Client: The target is bacterial L-rhamnose mutarotase: MKCRMFSAFRLKPESVPEYVRLHQQVWPELLQVYREAGITQISCFLNGCDVVVYSEYEQEVYQQAKESLSHNSIELRWQALMQTLRDPYFQVLRFEEIFHMSALEGNL

The starting binder is a nanobody, numbered sequentially along its chain: EVQLQASGGGLVQAGGSLRLSCAASRSLSRFVFMGWYRQAPGKQRELVASIALNGKKTYPDSVKGRFAISRDNAENTVYLQMNSLKPEDTAVYYCNTLDRRAEEFWGQGTQVTVSS

Computed backbone of the complex, before any changes:
Amino acid sequence: MKCRMFSAFRLKPESVPEYVRLHQQVWPELLQVYREAGITQISCFLNGCDVVVYSEYEQEVYQQAKESLSHNSIELRWQALMQTLRDPYFQVLRFEEIFHMSALEGNL
Amino acid sequence: EVQLQASGGGLVQAGGSLRLSCAASRSLSRFVFMGWYRQAPGKQRELVASIALNGKKTYPDSVKGRFAISRDNAENTVYLQMNSLKPEDTAVYYCNTLDRRAEEFWGQGTQVTVSS
């Protein structure tokens, strides 16, 4: 079953250029780790210091992979790096989906 | 430039212990991630311990409870304490660091051989 997730956080103002630079070439091995964990889409959007992240995932694959992903060496390195760029006093926001429409979803 | 020197490997009987050291040419506070990896012949390099700048430590299940990573900021050294060693732990062990610009640095390997 395909699921969607949306979260938001804030960067330190001085970290914005480096955050953008790092996302111009996200490590290919990290992207492969995410694909194997059932993550099929990730989009990061920036406005000033505010970042929102949208992702789509296959529920069954992701639930089985979550624990392994949290200990993956490539994910750990990426998250250690991202932690240094985020505003530590801004709580990550998570959002409930209240509406979804897909024009591509049809009789398959 | 960062230089890393790994040492402390050797031959040990199963059930024994070793402590590996990784001396850095720069302050450890420059690194967002410090880790120990190992590579056995014909196998991929695998992470066996890591410590992030915030102190979070992570271990795979294969070594959890037997290996412990630590750091000494005054000596710019990261340690791997390996206890209850098994023949399966035989490998070349490498230390690795990542700085805030995402530059990776690798030490030369140190051989650990665990005899049965």
């Amino acid at each position: 079953m395909k699921c969607r997730m949306f979260s938001a956080f804030r960067l330190k103002p001085e970290s914005v250029p480096e955050y953008v630079r790092l996302h111009q070439q996200v490590w290919p091995e990290l992207l492969q780790v995410y694909r194997e964990a059932g993550i099929t889409q990730i989009s990061c959007f920036l406005n000033g210091c505010d970042v929102v992240v949208y992702s789509e995932y296959e529920q069954e694959v992701y639930q089985q992979a979550k624990e392994s992903l949290s200990h993956n060496s490539i994910e750990l390195r990426w998250q250690a790096l991202m932690q240094t760029l985020r505003d530590p006093y801004f709580q990550v926001l998570r959002f409930e989906e209240i509406f979804h429409m897909s024009a591509l979803e049809g009789n398959l | 430039e960062v230089q890393l020197q790994a040492s402390g490997g050797g031959l040990v009987q199963a059930g024994g212990s070793l402590r590996l050291s990784c001396a850095a040419s720069r302050s450890l506070s420059r690194f967002v991630f410090m880790g120990w990896y190992r590579q056995a012949p014909g196998k991929q390099r695998e992470l066996v311990a890591s410590i992030a700048l915030n102190g979070k430590k992570t271990y795979p299940d294969s070594v959890k409870g037997r290996f412990a990573i630590s750091r000494d900021n005054a000596e710019n050294t990261v340690y791997l304490q390996m206890n209850s060693l098994k023949p399966e732990d035989t490998a070349v062990y490498y230390c690795n660091t990542l700085d805030r610009r995402a530059e990776e640095f690798w030490g030369q390997g140190t051989q650990v051989t665990v005899s049965s």

Where do they meet?

Consultant: On a mostly helical patch of the target. Binder V32 and F33 cover target L76, R77, A80, L81 and T84, while binder Y37 and E104 make polar contacts with R77. The CDR2 loop reaches target H71 and Q83. Every structure here is computed, and every binding outcome is inferred from those structures without measurement. Each candidate is compared with the reference, the best design so far.

Client: What does T58S/E104D do? Binder T58 in CDR2 rests against target H71 and L76, and E104 in CDR3 forms a salt bridge with R77.

Consultant: It is predicted to bind better and becomes the reference. S58 hydrogen-bonds to H71 and still touches L76, while D104 keeps the salt bridge, although binder Y37 loses its bond to R77. The smaller side chains may fit more comfortably, but neither can be credited separately.

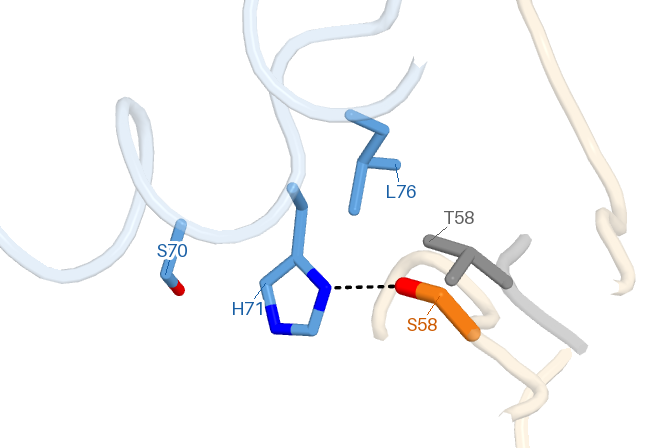
T58S beside target S70, H71 and L76, with the old side chain gray, the new one orange and target residues blue. In every panel, a dashed line is a polar contact in that particular model; the text follows the consensus of the predictions, so the two can differ.

Client: And G55N? That CDR2 glycine has no stable contact with the target.

Consultant: Predicted affinity is about the same, so the reference stays. N55 finds no lasting partner either, which probably explains the indifference.

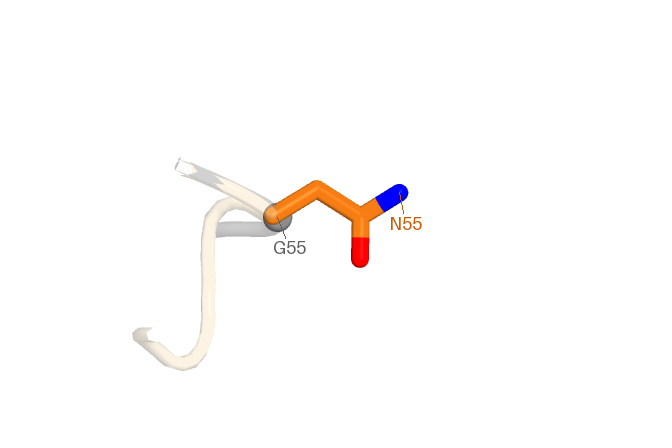
G55N, with no target residue close enough to draw.

Client: How about L53S/G55N/R100K? Binder L53 in CDR2 grazes target T84, G55 is free, and R100 in CDR3 brushes E18, L81 and T84.

Consultant: The modelled interaction gets stronger, and all three are carried forward. S53 gains a hydrogen bond to target Q83, N55 stays free, and K100 lightly touches E18 and L81. The new bond is a plausible contributor, and G55N does little alone, but the serine and lysine are not separated.

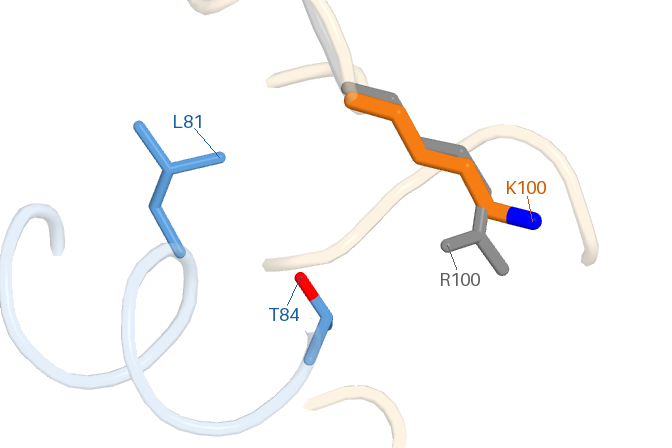
R100K near target L81 and T84.

Client: What about N54D/S58L? Binder N54 lies against target Q83 and hydrogen-bonds to it, while S58 bonds to H71 and touches L76.

Consultant: That gives a large predicted loss, with no reliable binding pose. Aspartate swaps an amide that can donate hydrogen bonds for a negative charge, and leucine has no polar group for H71. Either change could be responsible.

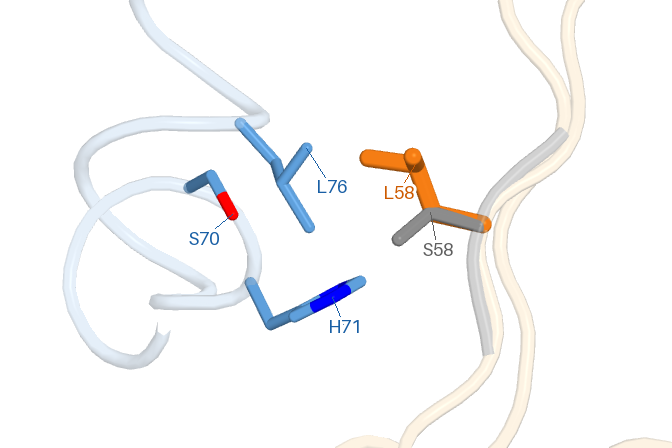
S58L overlaid on the earlier pose, with target S70, H71 and L76.

Client: Take A102Y. This CDR3 alanine only skims target L22, W27 and L81.

Consultant: It is predicted to bind far worse, and the model cannot place the nanobody confidently. Although those neighbours are hydrophobic, there is probably too little room among them for a tyrosine ring.

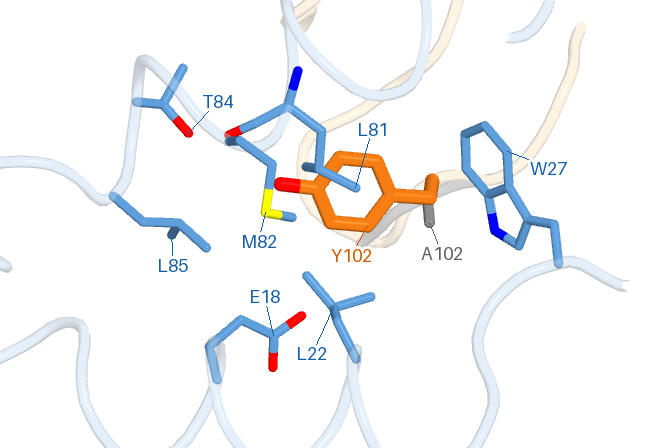
A102Y overlaid on the earlier pose, with target residues including L22, W27 and L81.

Client: And V32L/Y59A? Binder V32 in CDR1 nestles against target A80, L81 and T84, and Y59 in CDR2 just reaches H71.

Consultant: Predicted affinity falls sharply, leaving no trustworthy pose. Leucine may be too long for the space against the helix, or removing the tyrosine may deprive CDR2 of internal support. The pair cannot distinguish these explanations.

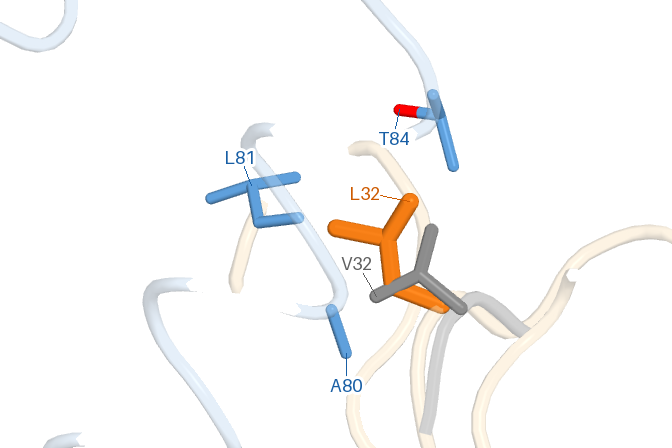
V32L overlaid on the earlier pose, with target A80, L81 and T84.

Client: What happens with N96K/A102W? Binder N96, at the base of CDR3, hydrogen-bonds to target R77, and A102 has its light contacts with L22, W27 and L81.

Consultant: The modelled interaction gets much weaker, and no dependable pose emerges. Lysine would bring a positive charge toward an arginine, and tryptophan is even bulkier than the tyrosine considered at 102. Both are suspects.

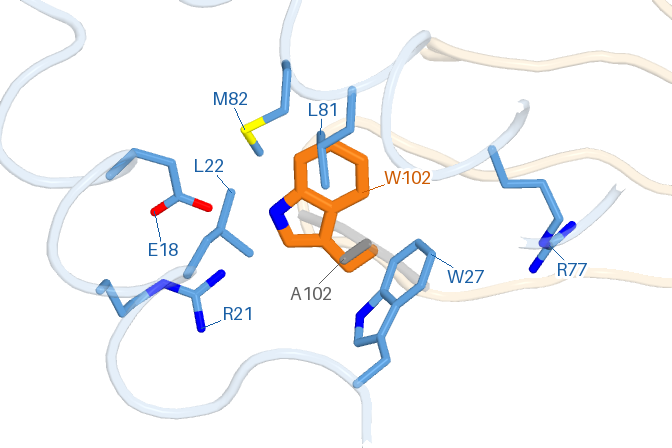
A102W overlaid on the earlier pose, with target residues including L22, W27, R77 and L81.

Client: How does S53L/S58N fare? Binder S53 bonds to target Q83, and S58 bonds to H71 while touching L76.

Consultant: Predicted binding is essentially unchanged, and the reference stands. L53 gives up the Q83 bond and only grazes T84, whereas N58 keeps a bond to H71 and rests against both H71 and L76. Either the serine bond at 53 is dispensable or the asparagine compensates for it.

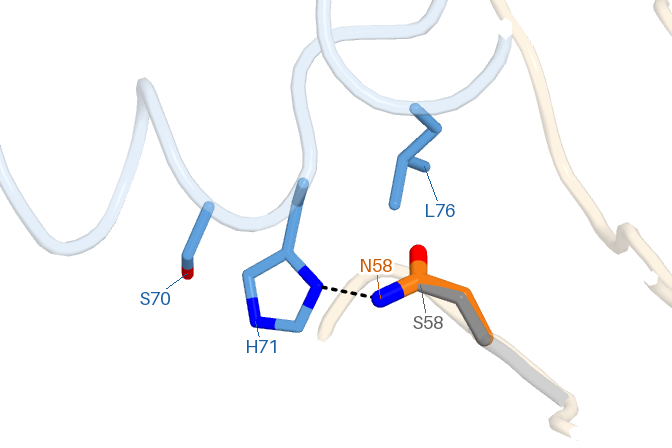
S58N beside target S70, H71 and L76.

Client: What of A102G, at the alanine that skims target L22, W27 and L81?

Consultant: There is no clear predicted gain or loss, so alanine stays. G102 still brushes W27 and L81. Elsewhere, binder Y37 regains its bond to R77, and binder R101 forms a salt bridge with E18 and a backbone hydrogen bond to R21. Extra contacts need not add up to a benefit, and the alanine methyl seems to contribute little.

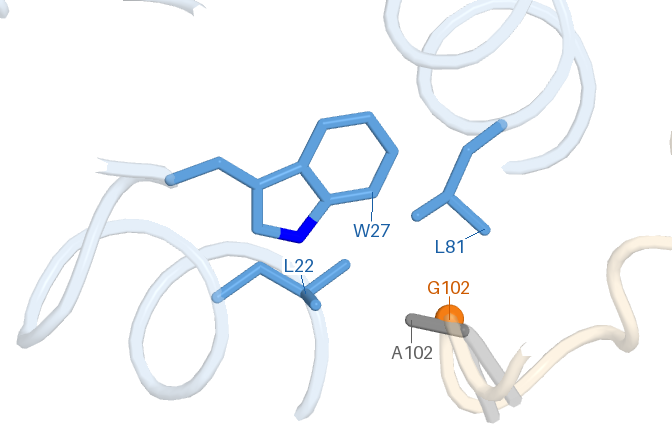
A102G near target L22, W27 and L81.

Client: And S58R, replacing the serine that meets target H71 and L76?

Consultant: Predicted affinity holds level, and the serine is kept. R58 hydrogen-bonds to the backbone of target S70 instead of to H71, and still lies against L76. The position appears to accept polar side chains of quite different lengths.

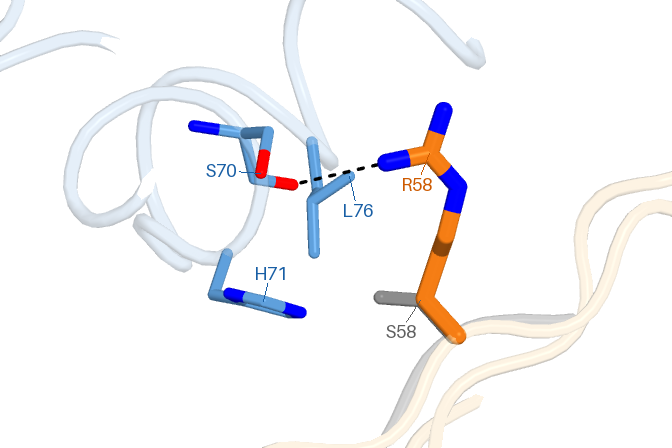
S58R beside target S70, H71 and L76.

Client: Consider S53R/R101M. Binder S53 bonds to target Q83, and R101 in CDR3 has only glancing contact with E18 and R21.

Consultant: This is predicted to impair binding severely. R53 loses the Q83 bond and merely brushes T84, while M101 grazes R21 alone. Binder Y37 gains a bond to R77 and Y59 a backbone bond to H71, without rescuing it. Arginine may suit 53 poorly, or the charge near E18 may matter; the contacts do not settle it.

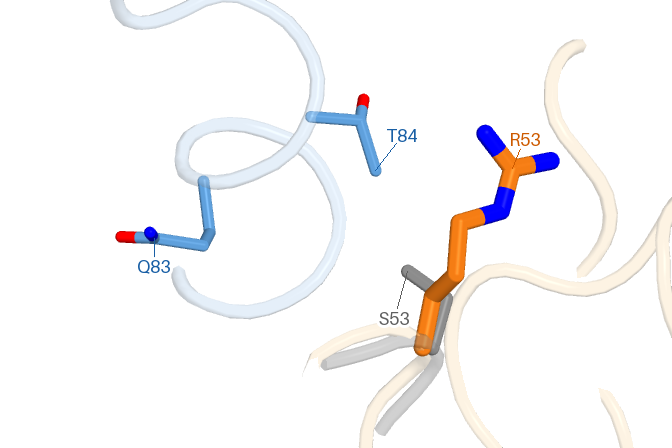
S53R near target Q83 and T84.

Client: What about S50H/A52M/D104Q? In CDR2, S50 lightly touches target L76, and A52 skims A80 and Q83. Binder D104 pairs with R77.

Consultant: It is predicted to bind much worse and has no convincing pose. Two small residues facing the helix become bulky, which could cause crowding, and neutral glutamine cannot maintain a salt bridge. Their individual effects are unknown.

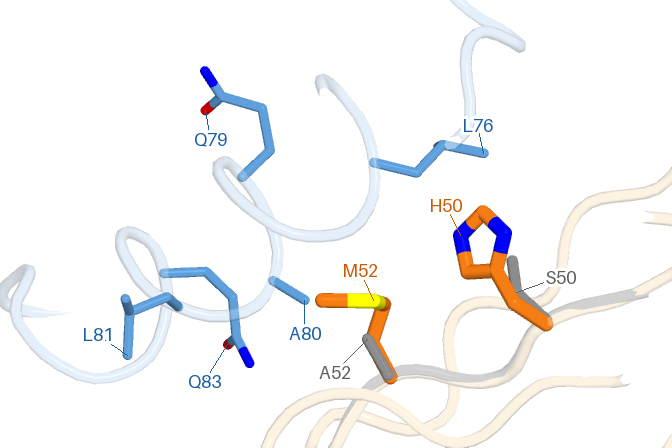
A52M and S50H overlaid on the earlier pose, with target residues including L76, A80 and Q83.

Client: And V32P/F33W/S53L? Binder V32 covers target A80, L81 and T84, its CDR1 neighbour F33 covers L76, R77 and A80, and S53 bonds to Q83.

Consultant: The predicted loss is large, with the binding position left uncertain. Leucine at 53 is tolerated in other candidates, so suspicion falls mainly on CDR1. Proline restricts the backbone, and tryptophan may overfill the space phenylalanine occupies.

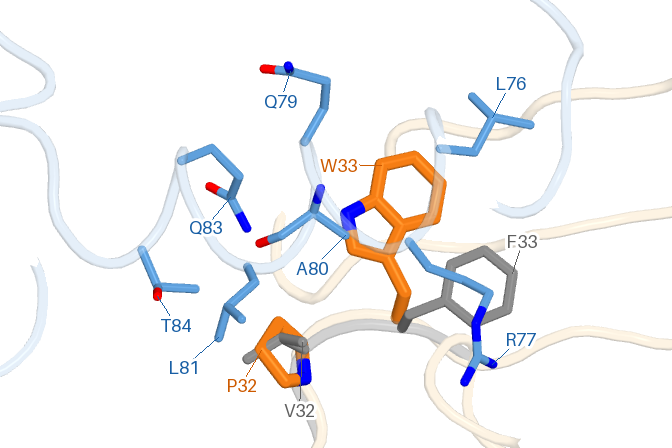
V32P and F33W overlaid on the earlier pose, with target residues including L76, R77, A80, L81 and T84.

Client: How about S29F/S53L/K56R? Binder S29 in CDR1 and K56 in CDR2 have no stable target contacts, while S53 has its bond to Q83.

Consultant: Predicted affinity falls. F29 and R56 find no partners, and L53 only grazes T84. Losing the Q83 bond may cost something here, but S53L/S58N loses it without penalty, so indirect effects on the loops are also possible.

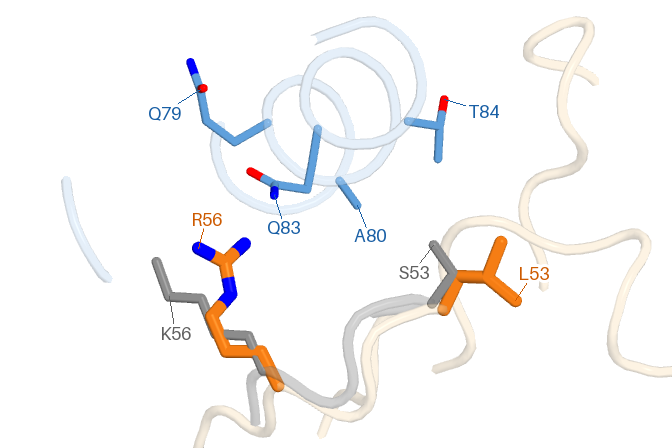
S53L and K56R near target Q79, A80, Q83 and T84.

Client: What does N54Y/D104G do? Binder N54 bonds to and rests on target Q83, and D104 makes the salt bridge with R77.

Consultant: The modelled interaction gets far weaker, with no well-defined pose. Glycine removes the acid facing R77, and tyrosine replaces a compact amide with a large ring. Disturbing both polar attachments is a likely cause, though one alone might suffice.

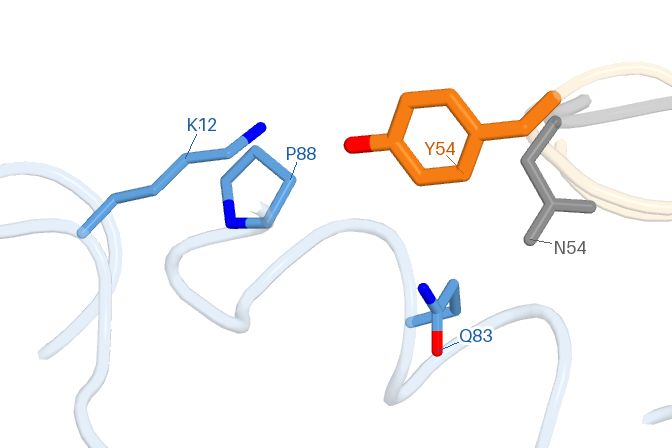
N54Y with target K12, Q83 and P88.

Client: And K57I? This CDR2 lysine makes no lasting contact with the target.

Consultant: It is predicted to improve binding and becomes the reference. I57 makes no lasting contact either, so the contacts do not explain the gain. A beta-branched residue might steady the local backbone, or removing a positive charge might help, but both ideas are conjecture.

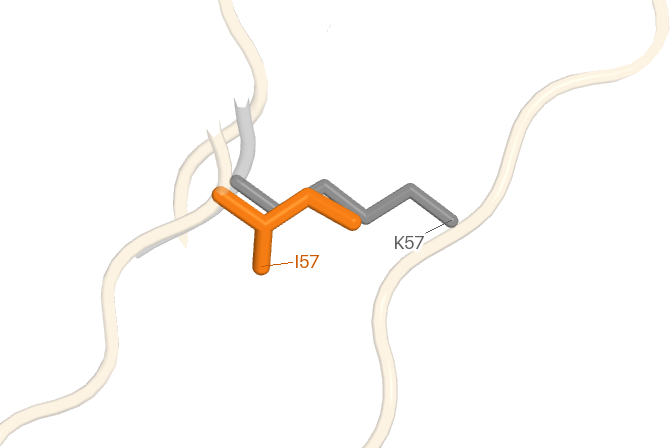
K57I, with no target residue close enough to draw.

Client: What happens with S53Q/N54M? Both binder residues hydrogen-bond to target Q83, and N54 also lies against it.

Consultant: Predicted affinity drops steeply. Q53 only brushes T84, and M54 has no stable contact. Binder A102 settles against L81, but both bonds to Q83 are gone. This suggests that the turn needs short polar groups, since glutamine can form hydrogen bonds yet misses Q83 here.

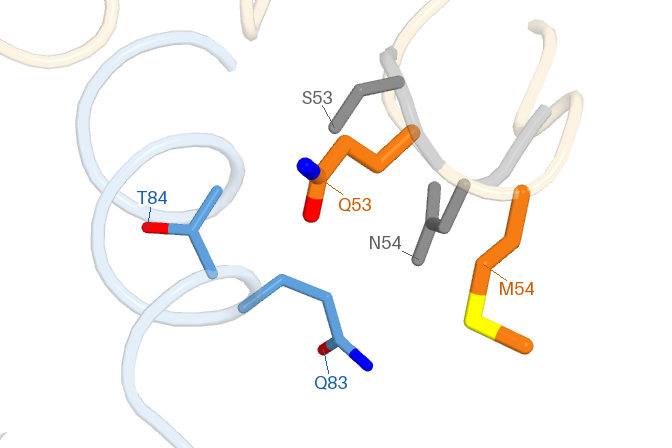
S53Q and N54M near target Q83 and T84.

Client: What about N96K by itself, replacing the asparagine that bonds to target R77?

Consultant: It is predicted to bind far worse, again without a reliable pose. This substitution is therefore damaging even without A102W. The likely reason is that lysine cannot accept a hydrogen bond from arginine and brings a repelling charge instead.

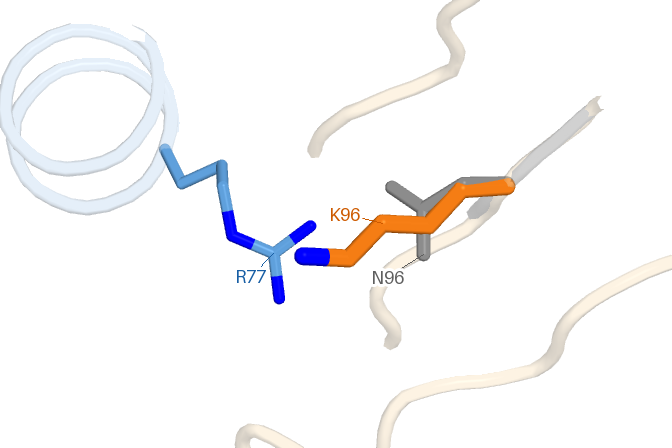
N96K overlaid on the earlier pose, with target R77.

Client: And D99N? That CDR3 aspartate only just touches target L81.

Consultant: Predicted binding stays about level, and the reference is unchanged. N99 makes the same faint contact, suggesting that this negative charge matters little to the interface.

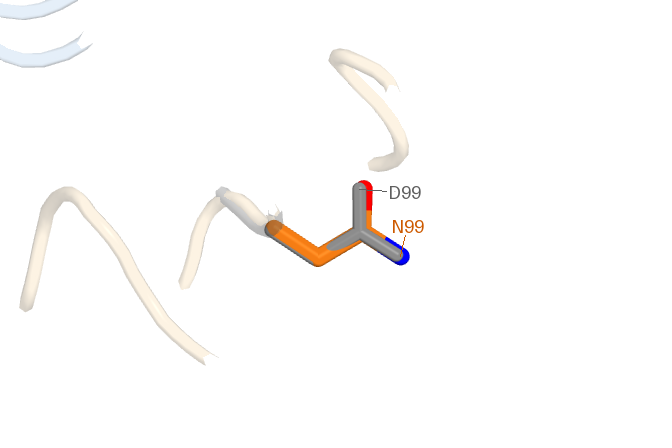
D99N, with no target residue close enough to draw.

Client: Which design comes out best overall?

Consultant: The one carrying L53S/G55N/K57I/T58S/R100K/E104D. It is predicted to bind far better than the start, with moderate confidence in its interface. In this model S58 still touches target L76, but its bond to H71 no longer appears.

Its sequence is: EVQLQASGGGLVQAGGSLRLSCAASRSLSRFVFMGWYRQAPGKQRELVASIASNNKISYPDSVKGRFAISRDNAENTVYLQMNSLKPEDTAVYYCNTLDKRAEDFWGQGTQVTVSS

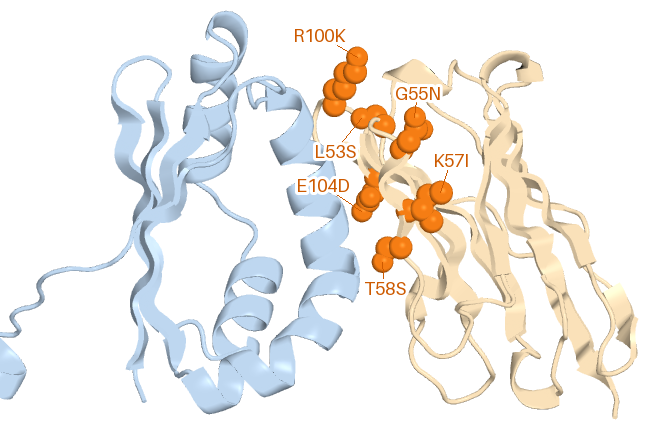
The whole final complex, with the target pale blue, the binder pale orange and side chains that differ from the start as orange spheres.

Client: So what does this target want from a binder?

Consultant: The predictions favor a close hydrophobic fit against the helix running through target L76, A80, L81 and T84, supplied mainly by binder V32 and F33. Binder L47 adds contact with S73, and L98 with R77.

Around that core they favor matched polar partners. Target R77 takes a neutral hydrogen-bond acceptor at binder 96 and an acid at 104. Target Q83 takes short polar residues, S53 and N54, although the serine is sometimes replaceable. Position 58 accepts several polar side chains beside L76, position 102 suits alanine or glycine, and isoleucine is preferred to lysine at 57 despite making no stable contact.

The clearest things to avoid are lysine at 96 and a large aromatic ring at 102. Reshaping 32 or 33, enlarging 50 and 52, replacing N54 and removing the acid at 104 also accompany large predicted losses, but only in combinations, so those cautions are less certain.